The target is an ArsR-family transcriptional regulator from Betaproteobacteria.

Target sequence: MDKLWSDKEIEQTAYRFKAVAHPLRLAIVCLLADGERSVGDICEAVGTTQPNITQHLLVLHNQKLLKSRKEINRVYYAINDRRLTEIIGMLQGIYCA

Starting minibinder: SDAPQKLINIFRNTVKSGKKVDAKIAAEVQAALPELKETYTADEVRSVLKQIKDITGDRAAEPIENLQFLLDANGSVTREQMTVFFENVAAELA

This is the structural model for those sequences.
Amino acid sequence: MDKLWSDKEIEQTAYRFKAVAHPLRLAIVCLLADGERSVGDICEAVGTTQPNITQHLLVLHNQKLLKSRKEINRVYYAINDRRLTEIIGMLQGIYCA
Amino acid sequence: SDAPQKLINIFRNTVKSGKKVDAKIAAEVQAALPELKETYTADEVRSVLKQIKDITGDRAAEPIENLQFLLDANGSVTREQMTVFFENVAAELA
């Protein structure tokens, strides 16, 4: 197979996989596949503390897997790119069917 | 002053005394966080991570791993990332 990616693109993509390769962060990404949620809602759904969820959201956001939107009293997170939602759906079809 | 060292000293004294991070100690942590500078170099972050690991052992493993990830990915760490790190260390010691 011909090399289609630069070395930098490969490294960046590997970090994105590393960011998702954690049970809590994968759960967050799966939860957000259905749409935007507040930090409080994510915390409740995943079943952990708000400080803990925040540190994982920062990792996912840093790797551009999530985007954030800030209101006065709340921060919302969403999947940054709809194609990530499609990839998650494919993984479910392979490993969970 | 050196805000990361101030925060590390708060945690060191808490653990040495056999105490948990209560409301008073949490307030001391929160008061020091705004003094953090905008960006920290790799050497500065490695020093922080080593000192916190020495103080907390495995109790703060997850915040240590997350800050290490951000350092490895970016080569440096921002004020926000350092703030969230120290907040999570405090939460682990509560």

Every structure and binding outcome here comes from prediction, not measurement.

## Position 84

With methionine in place of the binder's Val84, engagement with the target likely fades. In the parent, the best design so far, this helix 5 valine rests against the target's Thr54, Gln55 and Leu58. The mutant has no reliable modelled pose, but a long, flexible side chain may fit this patch less neatly than a compact one. The parent stays.

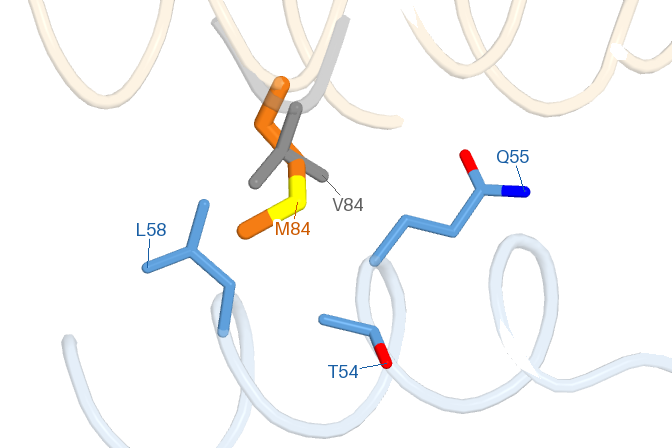
Methionine (orange) in place of Val84 (gray), with the target's Thr54, Gln55 and Leu58 (blue). The close-ups each come from a single predicted structure, whose polar contacts are dashed; some don't hold up in repeat predictions, and the text doesn't count them.

## Positions 13 and 63

Aspartate in place of Asn13, with histidine in place of Pro63, is expected to lower affinity. Position 13, in helix 1, makes no lasting target contact either way. In helix 4, proline only grazes the target's Gln55, whereas histidine packs against it and hydrogen-bonds to it, including through the backbone.

Elsewhere, the binder's Asn66 gains packing with Gln55 and its Glu80 with the target's Leu58. However, its Asp72 loses a backbone hydrogen bond to the target's Tyr15, and its Asn88 stops packing against Gln55. Neither replacement can be blamed alone, and neither is kept.

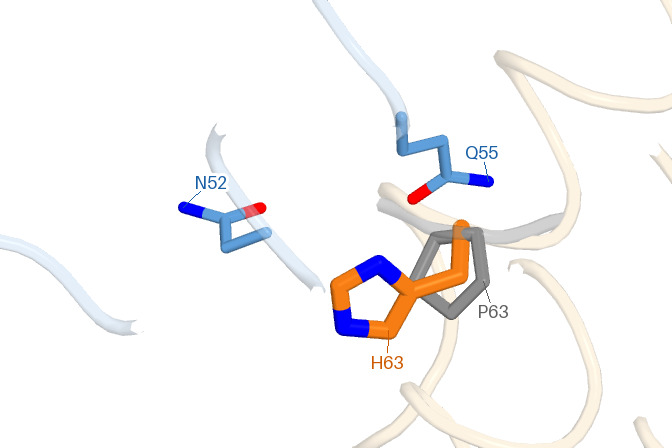
Histidine in place of Pro63, with the target's Asn52 and Gln55.

## Position 47

In silico, affinity with asparagine in place of Ser47 is on par with the parent's. Neither small polar residue makes steady target contact from this helix 3 site, so serine stays.

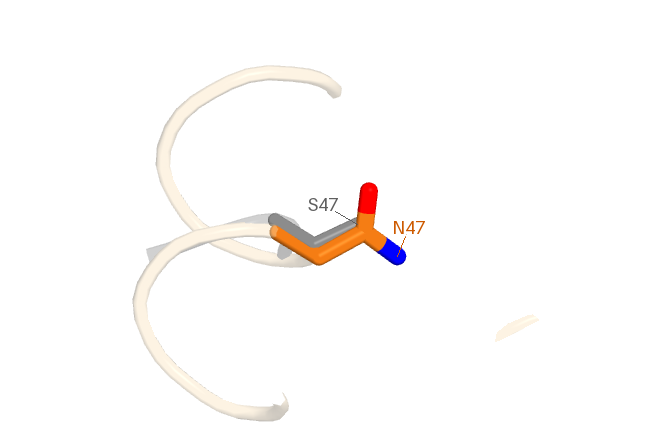
Asparagine in place of Ser47, with no target residue nearby.

## Positions 66 and 73

With histidine in place of Asn66 and valine in place of Ala73, the complex shows severely impaired predicted binding. Both sit in helix 4. The parent's asparagine hydrogen-bonds to the target's Arg25 and Gln55 and leans on Val59, while its alanine touches the target's Tyr15. No dependable pose emerges. A ring may miss the amide's bonding geometry, or valine may crowd the tyrosine. Both are dropped.

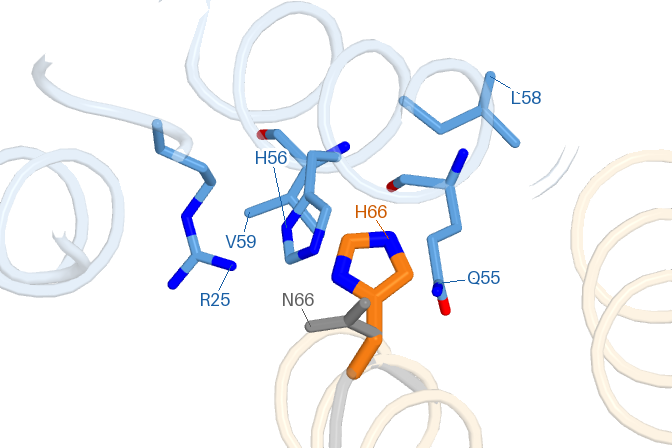
Histidine in place of Asn66, overlaid on the parent's pose, with the target's Arg25, Gln55 and Val59.

## Position 31

With lysine in place of Ala31, engagement likely remains steady. This helix 2 position forms no persistent target contact, even with lysine's longer reach. Alanine stays.

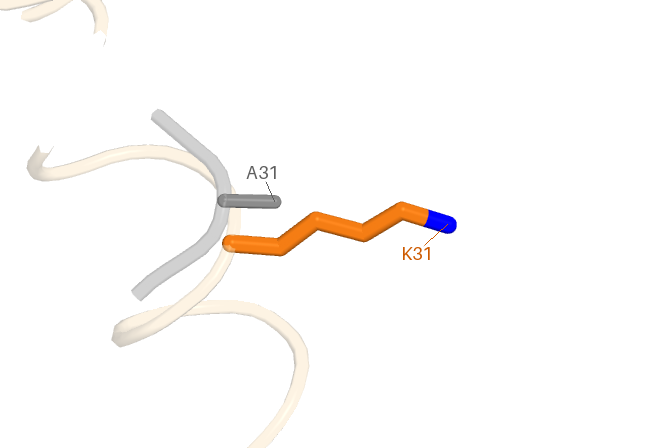
Lysine in place of Ala31, with no target residue in range.

## Positions 63 and 81

Aspartate in place of Pro63, with arginine in place of Gln81, is expected to lower affinity sharply. The parent's proline brushes the target's Gln55, and its helix 5 glutamine brushes Leu58 and Asn62. The mutant cannot be placed with confidence, and losing such light contacts hardly explains that. Either new charge might be poorly accommodated. The pair is discarded.

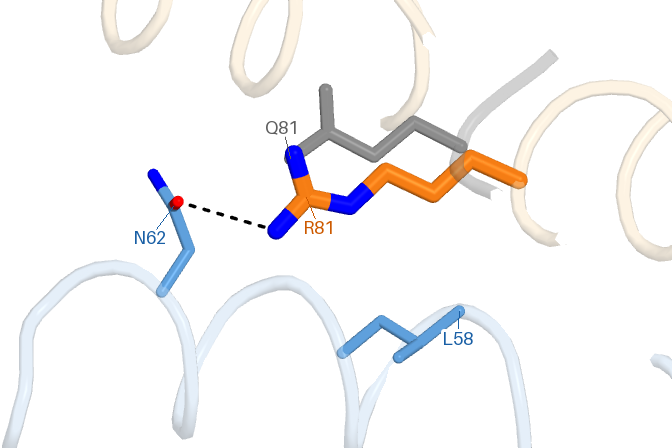
Arginine in place of Gln81, with the target's Leu58 and Asn62.

## Position 72

With glutamate in place of Asp72, computed affinity matches the parent's. In helix 4, aspartate makes a backbone hydrogen bond with the target's Tyr15. The longer glutamate instead packs against that ring and forms a salt bridge with the target's Lys18. The trade appears even, so an attractive new charge pair need not be a net gain. Aspartate stays.

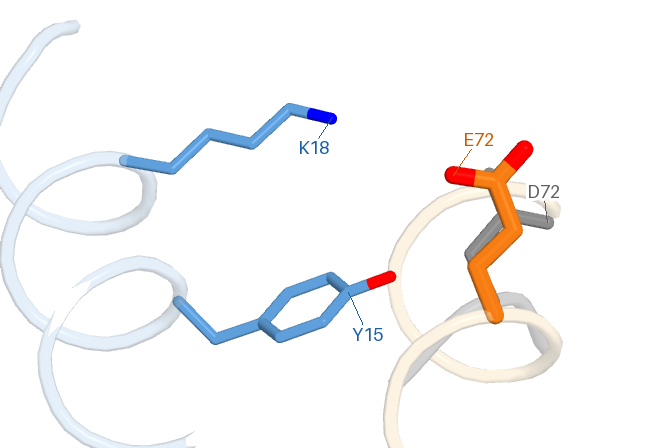
Glutamate in place of Asp72, with the target's Tyr15 and Lys18.

## Positions 62 and 72

With lysine in place of Glu62 and asparagine in place of Asp72, modelled binding is badly impaired, and the pose is uncertain. The parent's helix 4 glutamate hydrogen-bonds to the target's His22 and His56 and packs against the latter. Lysine reverses the charge and cannot accept those bonds. That is a plausible cause, although asparagine also removes a charge near the target's Tyr15 and Lys18. Neither is retained.

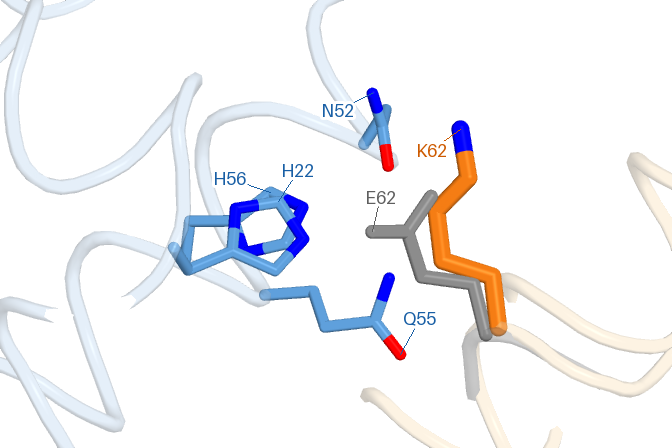
Lysine in place of Glu62, with the target's His22 and His56.

## Positions 69 and 84

With histidine in place of Phe69 and arginine in place of Val84, engagement likely fades dramatically. From helix 4, phenylalanine nestles among the target's Tyr15, Lys18, Ala19, Val59 and Gln63. Histidine is smaller and more polar, while arginine brings bulk and charge to valine's patch by the target's Leu58. Either could spoil the packing, but no trustworthy pose shows how. The parent stands.

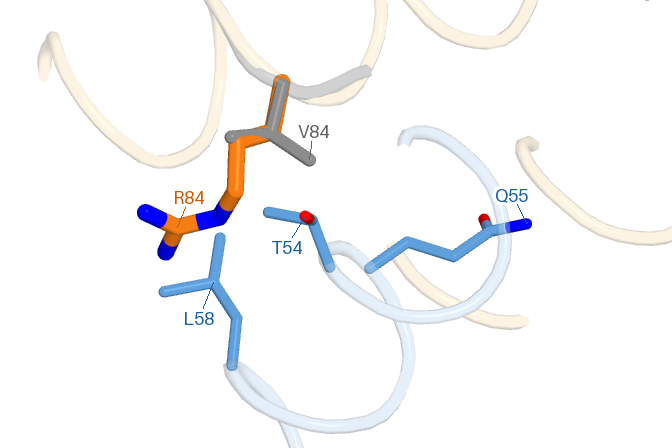
Arginine in place of Val84, overlaid on the parent's pose, with the target's Thr54, Gln55 and Leu58.

## Positions 73 and 84

Glutamate in place of Ala73, with isoleucine in place of Val84, is expected to weaken affinity greatly, and leaves the docking unresolved. Glutamate puts a charge where alanine meets the target's Tyr15. Isoleucine adds just one carbon by the target's Thr54, Gln55 and Leu58. As with methionine, the extra size may matter, though glutamate could equally be responsible. Both are dropped.

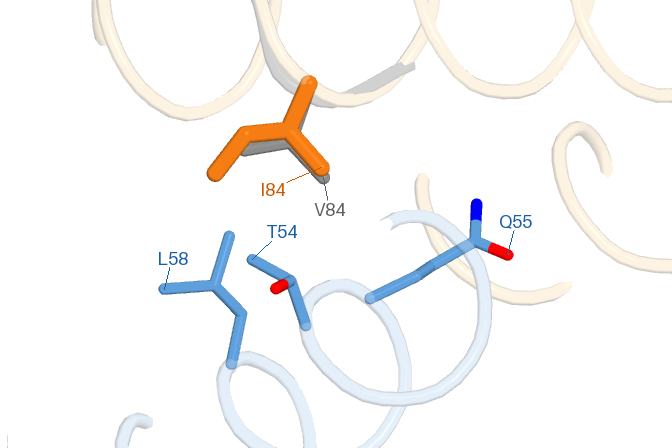
Isoleucine in place of Val84, with the target's Thr54, Gln55 and Leu58.

## Positions 69 and 74

In silico, tyrosine in place of Phe69 and valine in place of Asn74 send affinity far below the parent's. Tyrosine adds a hydroxyl that may lack room or a partner near the target's Ala19 and Val59. Valine cannot reproduce the hydrogen bond from the helix 4 asparagine to the target's Asn62. Without a credible pose, both explanations remain tentative. The parent is unchanged.

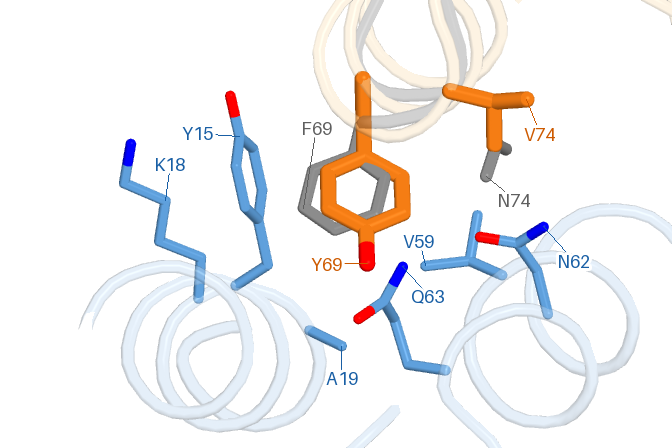
Tyrosine in place of Phe69 and valine in place of Asn74, overlaid on the parent's pose, with the target's Tyr15, Ala19, Val59 and Asn62.

## Positions 63 and 81

With histidine in place of Pro63 and glutamate in place of Gln81, the complex shows greatly improved predicted binding. Histidine again hydrogen-bonds to the target's Gln55, including through the backbone, where proline offered little polar chemistry. Glutamate only skims the target's Leu58 and loses glutamine's faint touch on Asn62.

The binder's Asn66, Glu80 and Glu87 gain packing against the target's Gln55, Leu58 and Pro51, respectively. Meanwhile, the binder's Asp72 and Ala73 lose their contacts with the target's Tyr15, and its Asn88 no longer packs against Gln55.

Histidine made similar bonds alongside aspartate at position 13, yet that mutant fared worse, so those bonds alone cannot explain the gain. Credit belongs to the pair, and this mutant becomes the parent.

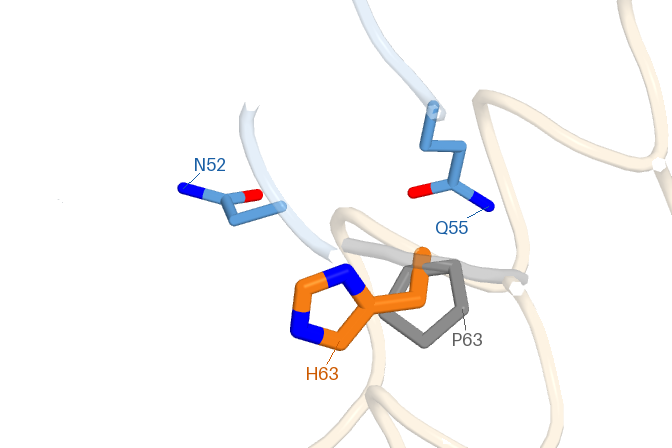
Histidine in place of Pro63, with the target's Asn52 and Gln55.

## Positions 62 and 70

With leucine in place of Glu62 and valine in place of Leu70, engagement likely falls steeply, and no convincing pose forms. Leucine cannot supply glutamate's hydrogen bonds to the target's His22 and His56. Further along helix 4, the shorter valine may fall short of the target's Val59 and Asn62, which Leu70 covers. Neither replacement is kept.

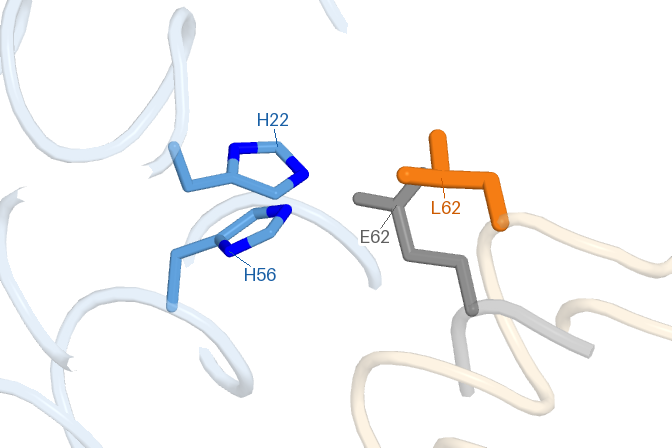
Leucine in place of Glu62, with the target's His22 and His56.

## Positions 67 and 69

Methionine in place of Leu67, with histidine in place of Phe69, is expected to reduce affinity severely. Leu67, in helix 4, scarcely meets the target's Gln55, whereas Phe69 packs broadly between the target's Tyr15 and Val59. The mutant's placement is unreliable. Every mutant lacking phenylalanine here has fared poorly, suggesting that its nonpolar ring matters, though each carried another replacement. The parent stays.

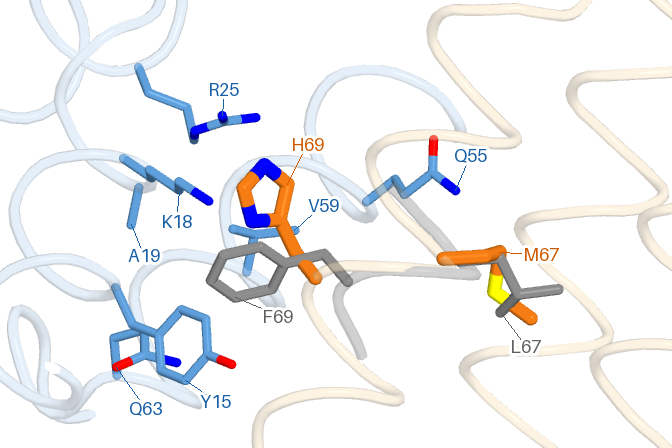
Methionine in place of Leu67 and histidine in place of Phe69, with the target's Tyr15, Ala19, Gln55 and Val59.

## Position 79

With lysine in place of Arg79, computed affinity is level with the parent's. This helix 5 site keeps its positive charge, and neither residue holds a target contact. Arginine stays.

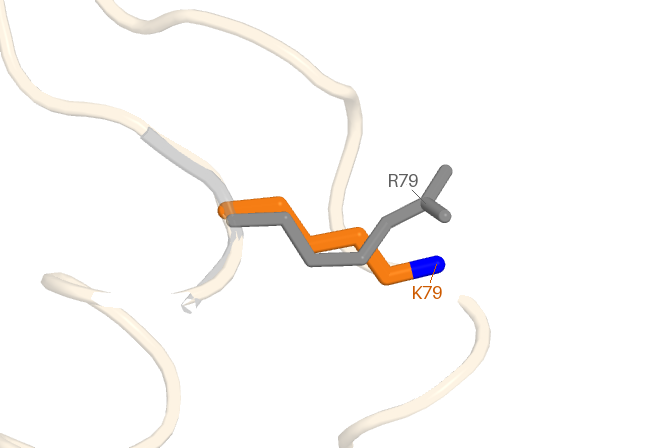
Lysine in place of Arg79, with no target residue nearby.

## Position 91

With aspartate in place of Ala91, the complex shows improved predicted binding. Alanine in helix 5 has no steady target contact, while aspartate lightly touches the target's Thr49 and Pro51. A polar group may suit this edge of the interface, but such faint contacts do not fully explain the gain. The replacement is kept.

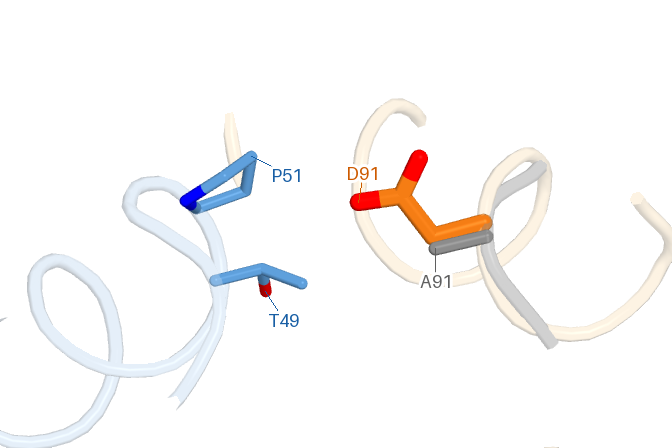
Aspartate in place of Ala91, with the target's Thr49 and Pro51.

## The resulting design

The best design carries His63, Glu81 and Asp91. It has a confidently modelled interface and is predicted to bind far better than the starting minibinder.

Final sequence: SDAPQKLINIFRNTVKSGKKVDAKIAAEVQAALPELKETYTADEVRSVLKQIKDITGDRAAEHIENLQFLLDANGSVTREEMTVFFENVADELA

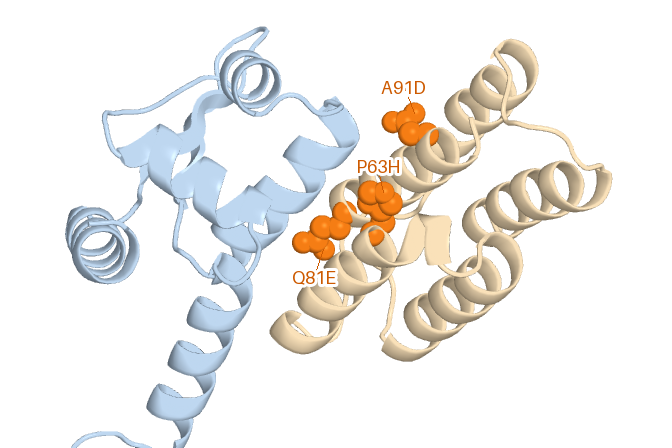
The final complex, with the target pale blue, the binder pale orange and the changed side chains as orange spheres.

## What this target wants

The predictions favor a binder that combines close-fitting nonpolar side chains with well-placed hydrogen bonds, presented from helices 4 and 5. For packing, they favor phenylalanine at 69 among the target's Tyr15, Ala19 and Val59, leucine at 70 against Val59 and Asn62, and compact valine at 84 against Thr54 and Gln55.

For hydrogen bonding, they favor glutamate at 62 facing the target's His22, and asparagines at 66 for Arg25 and Gln55, at 74 for Asn62, and at 88 for the backbone of Pro51 and Asn52. Histidine at 63, bonded to the target's Gln55, is favored in combination with glutamate at 81. Aspartate at 91 adds a further predicted gain.

The predictions discourage larger side chains at 84, more polar rings at 69, and losing the acid at 62. Of these warnings, only methionine at 84 was tested alone. The replacements tried at 31, 47, 72 and 79 are tolerated but offer no expected advantage.